# Shaping an antibody against a nucleotidyl transferase domain

A lone phenylalanine was the only aromatic residue at this site, a surface of helices and adjoining strands and loops. The target was a polymerase nucleotidyl transferase domain-containing protein from Micromonospora sp. TSRI0369, and the binder was an antibody Fv.

Target sequence: MTISGMKRQRAALLVEQFLERLDQLQDEWPLRLVTEVCVFGSFARGAPEPADVDLDIEFDGTDWQFASERAQALSAGRDPHGDLRRPLVGRTRGCQLVYNMRARADFDLTLL

Starting binder: VH: QVQLQQSGGGSVKPGGSLKLSCSASGFKYTSGWMSWVRQTPEKRLEWVASMLVVDLEQYPDTVKGRFTISRDTVKNIVYLQMSSLRSEDTAMYYCVRLYGRKSYWGQGTTVTVSS VL: DVLLTQTPLSLPVSLGEQASISCRSSQSVLDDNGINYLEWYLQKPGQSPKLLIYKASNRASGVPDRFSGSGSGTDFTLKISRVEAEDLGIYYCFQYLHEPHTFGGGTKLEIK

Predicted complex (target, then binder):
Amino acid sequence: MTISGMKRQRAALLVEQFLERLDQLQDEWPLRLVTEVCVFGSFARGAPEPADVDLDIEFDGTDWQFASERAQALSAGRDPHGDLRRPLVGRTRGCQLVYNMRARADFDLTLL
Amino acid sequence: QVQLQQSGGGSVKPGGSLKLSCSASGFKYTSGWMSWVRQTPEKRLEWVASMLVVDLEQYPDTVKGRFTISRDTVKNIVYLQMSSLRSEDTAMYYCVRLYGRKSYWGQGTTVTVSS
Amino acid sequence: DVLLTQTPLSLPVSLGEQASISCRSSQSVLDDNGINYLEWYLQKPGQSPKLLIYKASNRASGVPDRFSGSGSGTDFTLKISRVEAEDLGIYYCFQYLHEPHTFGGGTKLEIK
């Protein structure tokens, strides 16, 4: 099966859902660690049918509790950013998340 | 706490132009989707524009080509540039920040288009 | 365009009685993730509209529990279990799954 891109309205709703979830939990750990969110890729450049929505989550990775949970997740073979990803996207498809890419990205990031 | 403070508006003749402004404050992040909604004298509510980032503007056909939403993300201000105004554009215009659990509305700005 | 039809257009009620307002959508507002993009707003005289219910059934922050929303797809209901004087105004449903985003025509709640 070939996966075609999604319509921009669907991509826009995915971003809205993402921001809604962030707003809901932004004062609680771990999402209170998030400092900025950026969009990039074909959706951010105006593509009419992007394949997905690319999001960069900037957060304070020096937090000791997060580092501890990350280490535990890695030793258990789980997603080291799962504490951030699960509350933001859950089971929703269509979002691709990267973390703390702003300082090292060689592509444009648009601050949300 | 989030505040949306509107300015602009007024009376213009048909064919005229106005630019509305909406200053957003109190958001931890850049305000996400910003929208303009108008309320006609008959109390109907009509969505007229939404914007997330450049090239992600949405408009209904009734205003497409005449209205332009834009934003200054540094100052956190959203604009609605209205041109080729018609009498049916007469309404109270609200800027709106949509989050699912929360919806923030500005105080409203009246636009009157009449001869 | 998605037409939202509200009934009744005017709803006189005695204080303390239940009120029920219907919103019927010409197209389903339920997405493939099971989310209904349907909101309810109250506009009191002289004020901006205020969100009461989001995603068809969730109360917004600060909304009293006498307000409840139900329904899915095309048929939605807002109920007020015990009407108080502060509940007077015009109620609107709103959908944003389909572009253009559309409001219902409004239901005016007034005291007999």
């Amino acid at each position: 099966m070939t996966i075609s891109g999604m319509k921009r309205q669907r991509a826009a709703l995915l971003v809205e859902q993402f921001l809604e979830r962030l707003d809901q939990l932004q004062d609680e750990w771990p999402l209170r660690l998030v400092t900025e969110v950026c969009v990039f890729g074909s959706f951010a450049r105006g593509a009419p049918e992007p394949a997905d929505v690319d999001l960069d989550i900037e957060f304070d990775g020096t937090d000791w509790q997060f580092a501890s949970e990350r280490a535990q997740a890695l030793s258990a073979g789980r997603d080291p950013h799962g504490d951030l990803r699960r509350p933001l996207v859950g089971r929703t498809r269509g979002c691709q998340l990267v973390y703390n890419m702003r300082a090292r990205a060689d592509f444009d990031l648009t601050l949300l | 706490q989030v505040q949306l403070q509107q300015s602009g508006g007024g009376s213009v003749k048909p064919g005229g132009s106005l630019k509305l402004s909406c200053s957003a404050s109190g958001f931890k992040y850049t305000s996400g989707w910003m929208s303009w909604v108008r309320q006609t004298p008959e109390k109907r509510l009509e969505w007229v524009a939404s914007m997330l980032v450049v090239d992600l503007e949405q408009y209904p056909d009734t205003v497409k080509g005449r209205f332009t939403i834009s934003r200054d993300t540094v100052k956190n201000i959203v604009y609605l540039q209205m041109s080729s105004l018609r009498s049916e554009d007469t309404a109270m215009y609200y800027c709106v920040r949509l989050y699912g659990r929360k919806s923030y509305w500005g105080q409203g700005t009246t636009v009157t288009v009449s001869s | 365009d998605v037409l939202l039809t509200q009934t009744p257009l005017s709803l006189p009620v005695s204080l303390g009685e239940q009120a029920s307002i219907s919103c019927r959508s010409s197209q389903s507002v339920l997405d493939d993730n099971g989310i209904n993009y349907l909101e309810w707003y109250l506009q009191k005289p002289g004020q901006s509209p205020k969100l009461l219910i989001y995603k068809a059934s969730n109360r917004a922050s600060g909304v009293p529990d006498r307000f409840s929303g139900s329904g899915s797809g095309t048929d939605f209901t807002l109920k007020i279990s015990r009407v108080e004087a502060e509940d007077l105004g015009i109620y609107y449903c709103f959908q944003y799954l389909h572009e253009p985003h559309t409001f219902g025509g409004g239901t005016k709640l007034e005291i007999k």

All structures were modelled, and every verdict on binding came from a prediction rather than a measurement. Binder residues are labelled heavy or light and numbered sequentially along each chain; unlabelled residues belong to the target. Each variant was compared with the baseline, the best design up to that point.

## Heavy Leu98Asn

With heavy Leu98Asn in place, the binder was predicted to bind about as well as before. The CDR-H3 leucine had only grazed target Glu16, and asparagine found no steady partner. Two salt bridges, heavy Lys102 to Asp23 and light Asp31 to Arg10, disappeared without evident cost. The baseline stood.

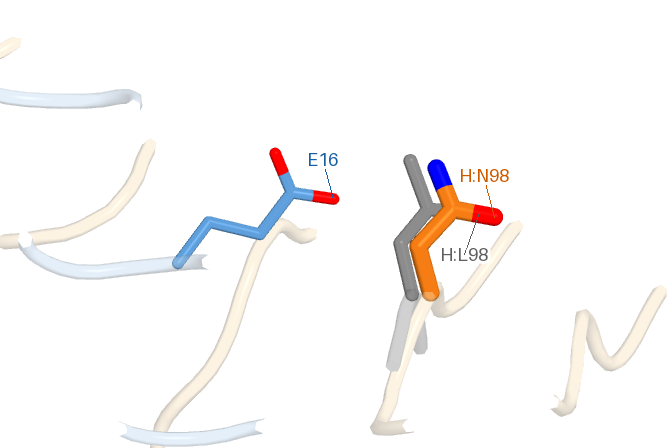
Heavy Leu98Asn near Glu16, with the old side chain gray, the new one orange and target residues blue. In every panel, a dashed line is a polar contact in that particular model; the discussion ignores those that don't recur across predictions.

## Light Asp31Arg

In the model, light Asp31Arg appeared to weaken binding and was discarded. The CDR-L1 aspartate had formed a salt bridge with target Arg10. Two arginines might have repelled each other, but the variant could not be docked with confidence, so this remained conjecture.

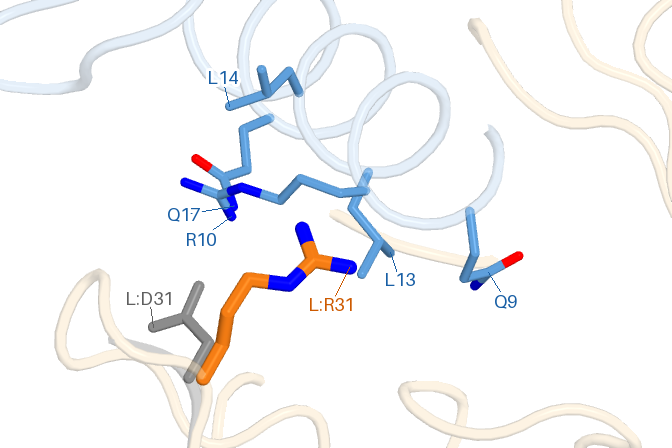
Light Asp31Arg laid onto the earlier pose, with target Gln9, Arg10, Leu13, Leu14 and Gln17.

## Heavy Asp55Asn

Calculations indicated that heavy Asp55Asn strongly favored complex formation, making this the new baseline. The CDR-H2 aspartate had skimmed target Arg8 and Gly46, whereas asparagine settled against Arg45; heavy Leu56 lost touch with Arg8. Despite the nearby arginines, a neutral amide may have suited the spot because it can donate hydrogen bonds to backbone carbonyls, which a carboxylate cannot.

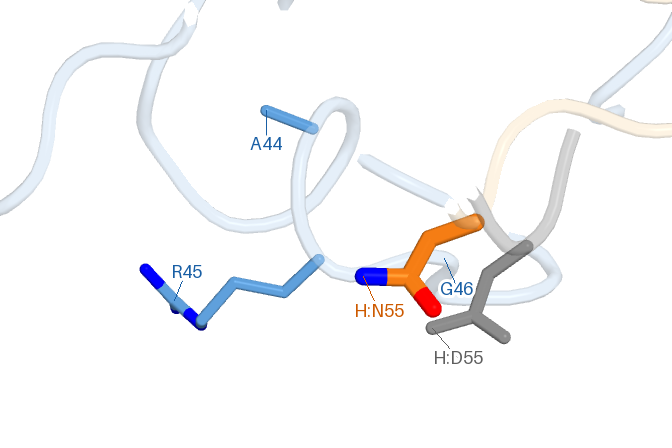
Heavy Asp55Asn beside target Ala44, Arg45 and Gly46.

## Light Glu99Gln

With light Glu99Gln, predicted binding was weaker, and the baseline stayed. Glutamine in CDR-L3 rested against target Gln9, which glutamate had only brushed. This closer contact did not explain the decline.

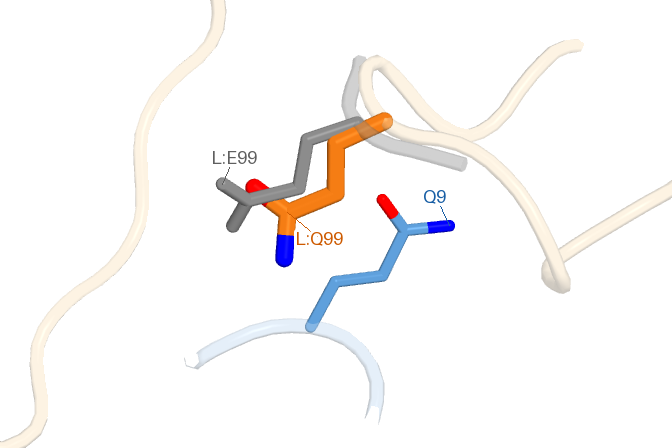
Light Glu99Gln beside target Gln9.

## Heavy Val53Pro

Heavy Val53Pro appeared to leave modelled binding no better or worse and was not kept. Valine in CDR-H2 had lain against target Thr110 and Leu112; proline met Val15 in a shifted pose. Heavy Tyr29 exchanged its Gln26 contact and a hydrogen bond to the Val34 backbone for Leu19, Val37 and Leu112, while heavy Thr30 left Leu112. Gains and losses perhaps cancelled.

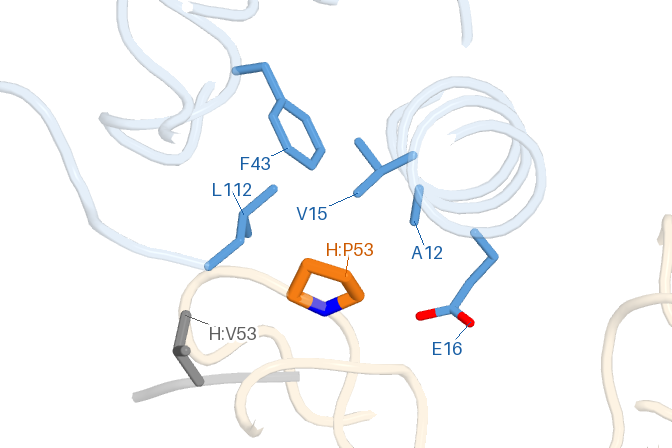
Heavy Val53Pro with the old binder laid onto the new pose, near target Ala12, Val15, Glu16, Phe43 and Leu112.

## Heavy Val53Ile/Leu56Tyr and light Tyr96Arg

Calculations indicated that heavy Val53Ile/Leu56Tyr with light Tyr96Arg favored complex formation, and all three entered the baseline. Heavy Ile53 moved from Thr110 and Leu112 to the hydrophobic Val39 and Phe43. Heavy Tyr56 kept leucine's contact with Phe43 and spread across Arg8, Gln9 and Ala12. In CDR-L3, light Arg96 formed a salt bridge with Glu16, replacing tyrosine's contacts with Gln9, Leu13 and Glu16.

Elsewhere, heavy Lys28 and Thr30 gained hydrogen bonds to the target backbone, and heavy Gln58 lost its bond to Gln9. Broader packing and charge pairing could both have helped, but no single replacement could be credited.

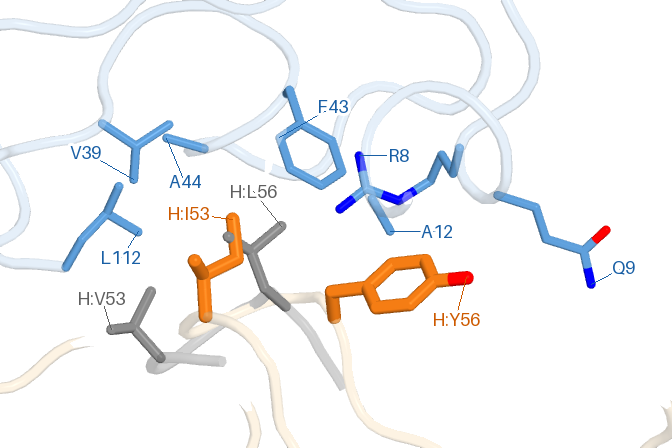
Heavy Val53Ile/Leu56Tyr among target Arg8, Gln9, Ala12, Val39, Phe43, Ala44 and Leu112.

## Heavy Val54Pro

With heavy Val54Pro in place, the binder was predicted to bind better, and the proline was carried forward. Valine had grazed target Ala44, and proline merely grazed Thr110. However, neighboring heavy Asn55 gained contact with Ala44, while heavy Lys28 lost its bond to the Arg32 backbone. Proline restricts backbone motion and may have held CDR-H2 in a useful shape.

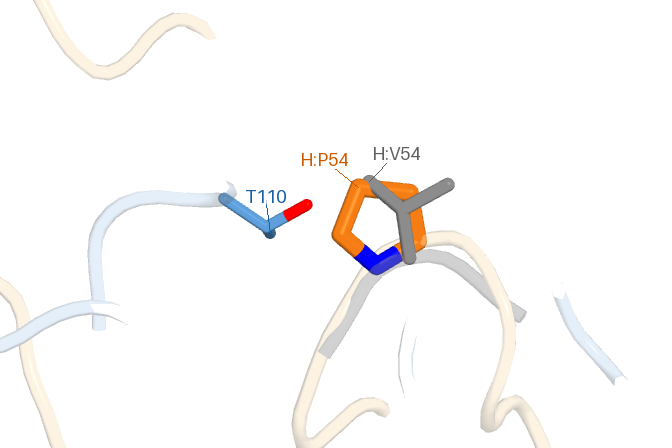
Heavy Val54Pro near target Thr110.

## Heavy Tyr99Phe

In the model, heavy Tyr99Phe left binding about the same and was not retained. The CDR-H3 ring stayed against target Asp23 and also reached Leu19, while heavy Lys102 gained a salt bridge with Asp23. The hydroxyl seemed dispensable.

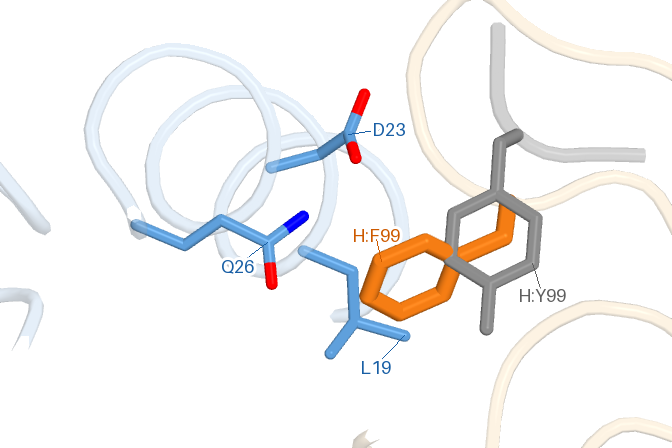
Heavy Tyr99Phe near target Leu19, Asp23 and Gln26.

## Heavy Gly100His and light Arg96Lys/Leu97Gln

Calculations indicated that heavy Gly100His with light Arg96Lys/Leu97Gln was roughly neutral toward complex formation, so the baseline held. Where glycine had brushed target Glu20, heavy His100 touched Gln26 and made a backbone hydrogen bond to Asp23. Light Lys96 lost the Glu16 salt bridge, and light Gln97 lost the backbone bond to Gln9. Heavy Asn55 and light Tyr37 also shed contacts. The CDR-H3 gains may have offset these losses.

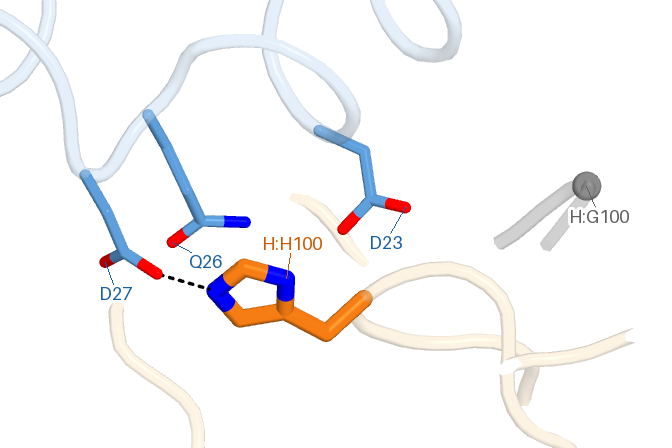
Heavy Gly100His with the old binder laid onto the new pose, near target Asp23, Gln26 and Asp27.

## Heavy Arg101Gly

With heavy Arg101Gly, predicted binding was essentially unchanged, as was the baseline. The CDR-H3 arginine had paired with target Asp23 and leaned on Gln24; glycine only skimmed Glu20. Heavy Ser31 gained a hydrogen bond to the Leu112 backbone. Either that compensated, or the salt bridge had contributed little.

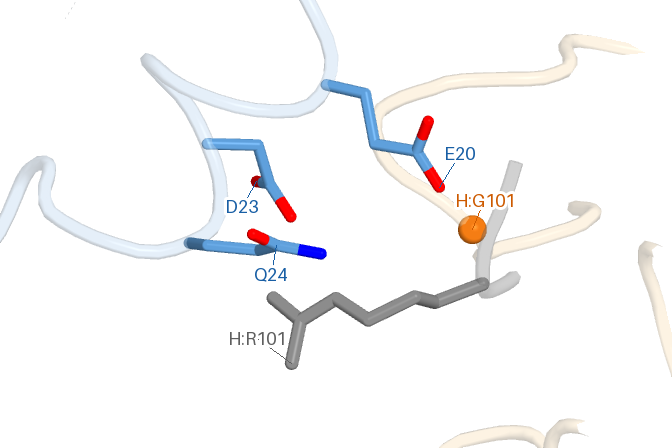
Heavy Arg101Gly near target Glu20, Asp23 and Gln24.

## Heavy Thr30Asn

Heavy Thr30Asn appeared to make little difference to modelled binding and was set aside. Threonine in CDR-H1 had hydrogen-bonded to the backbone of target Leu112, which asparagine hardly reached. That bond was apparently not essential.

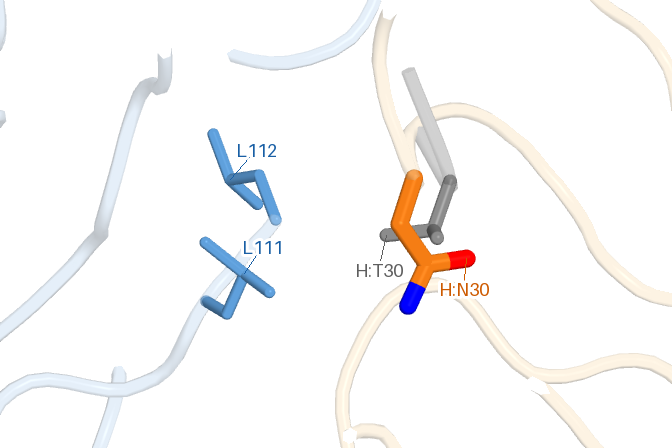
Heavy Thr30Asn beside target Leu111 and Leu112.

## Light Leu97Met

Calculations indicated that light Leu97Met was neutral toward complex formation, and leucine stayed. Its backbone hydrogen bond to target Gln9 faded to a glancing contact with methionine, suggesting that little depended on this CDR-L3 bond.

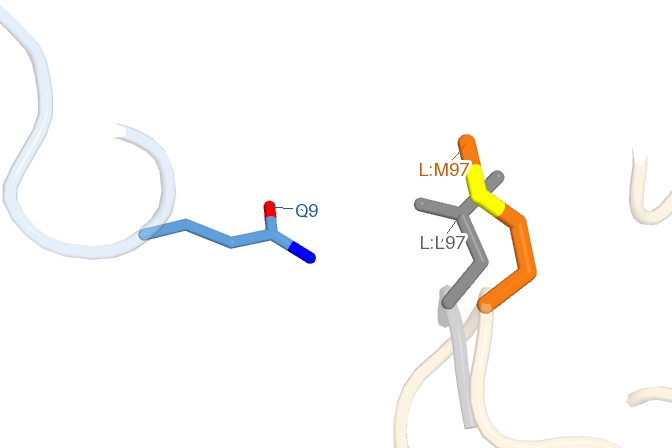
Light Leu97Met beside target Gln9.

## Heavy Asn55Trp

With heavy Asn55Trp in place, the binder was expected to bind far worse, and the variant was dropped. Both residues lay against target Ala44, Arg45 and Gly46 and made a backbone hydrogen bond to Arg8. Only asparagine also bonded to the Ala44 backbone. Losing that bond, perhaps along with crowding by the bulky indole, offered a likely explanation.

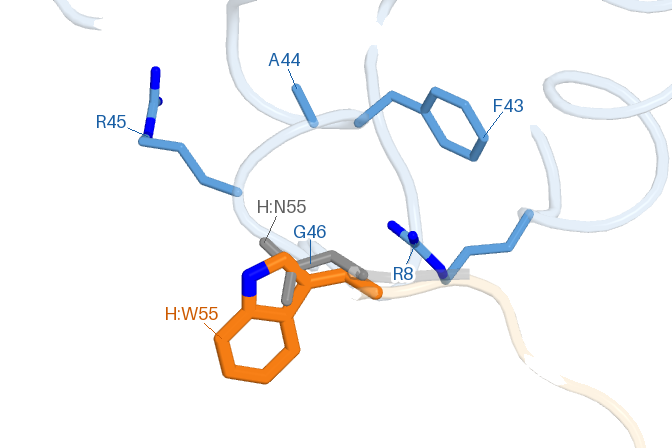
Heavy Asn55Trp among target Arg8, Phe43, Ala44, Arg45 and Gly46.

## Heavy Tyr56Asp

In the model, heavy Tyr56Asp appeared to leave the binder much worse at binding and was rejected. Aspartate traded the ring's packing across target Arg8, Gln9, Ala12 and Phe43 for a salt bridge with Arg8. Heavy Asn55 lost its hold on Arg8, Ala44 and Arg45. New light-chain contacts with Gln9 and Arg10 apparently could not make up for this.

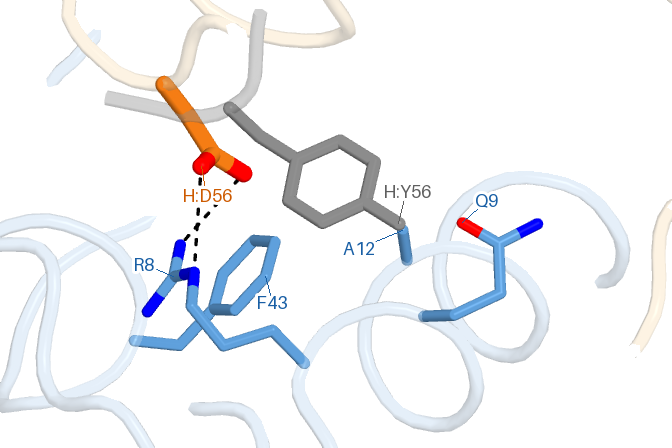
Heavy Tyr56Asp among target Arg8, Gln9, Ala12 and Phe43.

## Heavy Tyr56Glu

Calculations indicated that heavy Tyr56Glu disfavored complex formation, so tyrosine remained. Glutamate also paired with target Arg8, but its longer side chain still reached Ala12 and Phe43, possibly explaining a milder penalty than aspartate's. The Gln9 contact was lost, as was packing of heavy Trp33 against Glu16 and heavy Asn55 against Ala44.

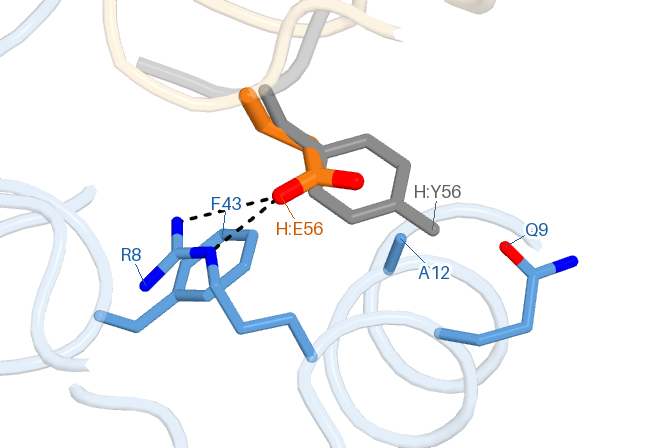
Heavy Tyr56Glu among target Arg8, Gln9, Ala12 and Phe43.

## Heavy Asn55Gly/Tyr56Leu and light Tyr37Trp

With heavy Asn55Gly/Tyr56Leu and light Tyr37Trp, predicted binding fell sharply, and none was kept. Heavy Gly55 lost both hydrogen bonds and only brushed target Gly46, while heavy Leu56 retained just Phe43. In CDR-L1, light Trp37 kept Leu13 and added Gln17. The pose shifted, forming some new contacts but breaking the heavy Trp33 hydrogen bond to Glu16. The thinned CDR-H2 contacts were a likely cause, though the replacements were not separated.

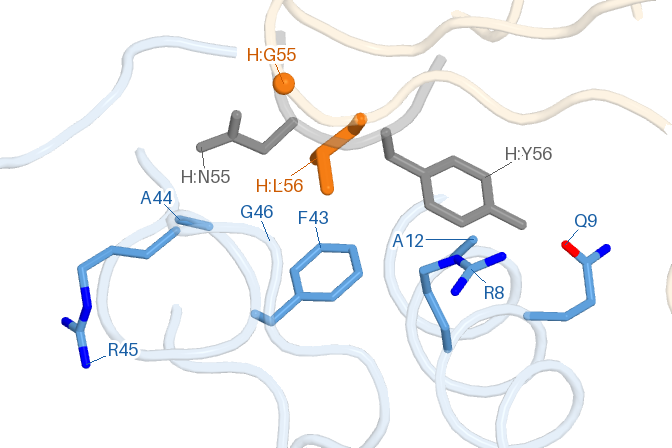
Heavy Asn55Gly/Tyr56Leu among target Arg8, Gln9, Ala12, Phe43, Ala44, Arg45 and Gly46.

## The best design and what the target favored

The best design carried heavy Val53Ile/Val54Pro/Asp55Asn/Leu56Tyr and light Tyr96Arg. It was predicted to bind far better than the start, with a confidently modelled interface.

Final binder: VH: QVQLQQSGGGSVKPGGSLKLSCSASGFKYTSGWMSWVRQTPEKRLEWVASMLIPNYEQYPDTVKGRFTISRDTVKNIVYLQMSSLRSEDTAMYYCVRLYGRKSYWGQGTTVTVSS VL: DVLLTQTPLSLPVSLGEQASISCRSSQSVLDDNGINYLEWYLQKPGQSPKLLIYKASNRASGVPDRFSGSGSGTDFTLKISRVEAEDLGIYYCFQRLHEPHTFGGGTKLEIK

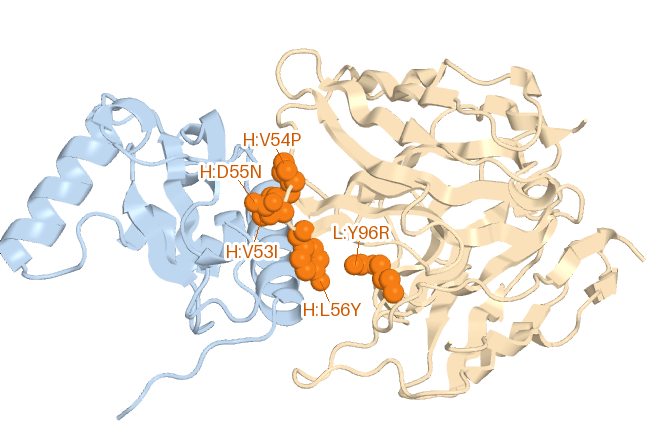
The whole final complex, with the target pale blue, the binder pale orange and side chains differing from the start as orange spheres.

The predictions favored a CDR-H2 fitted closely around target Phe43. The clearest preferences were a compact neutral amide at heavy 55, bonding to the Ala44 backbone, and a broad aromatic at heavy 56, covering Arg8, Gln9, Ala12 and Phe43. Proline at heavy 54 seemed to support them. Hydrophobic heavy Ile53 against Val39 and positive light Arg96 against Glu16 fitted well, although neither was tested alone.

Heavy Trp33 and Leu52 covered the helix around Ala12, and light Lys55 paired with Glu20, but these positions were never varied. Heavy 30, heavy 98 to 101 and light 97 tolerated the replacements tried, without predicted gain.

The predictions argued against aspartate or tryptophan at heavy 55, trimming heavy 55 and 56 together, glutamine at light 99 and, less certainly, arginine at light 31. They also disfavored acids at heavy 56, where a salt bridge to Arg8 was no substitute for the tyrosine ring.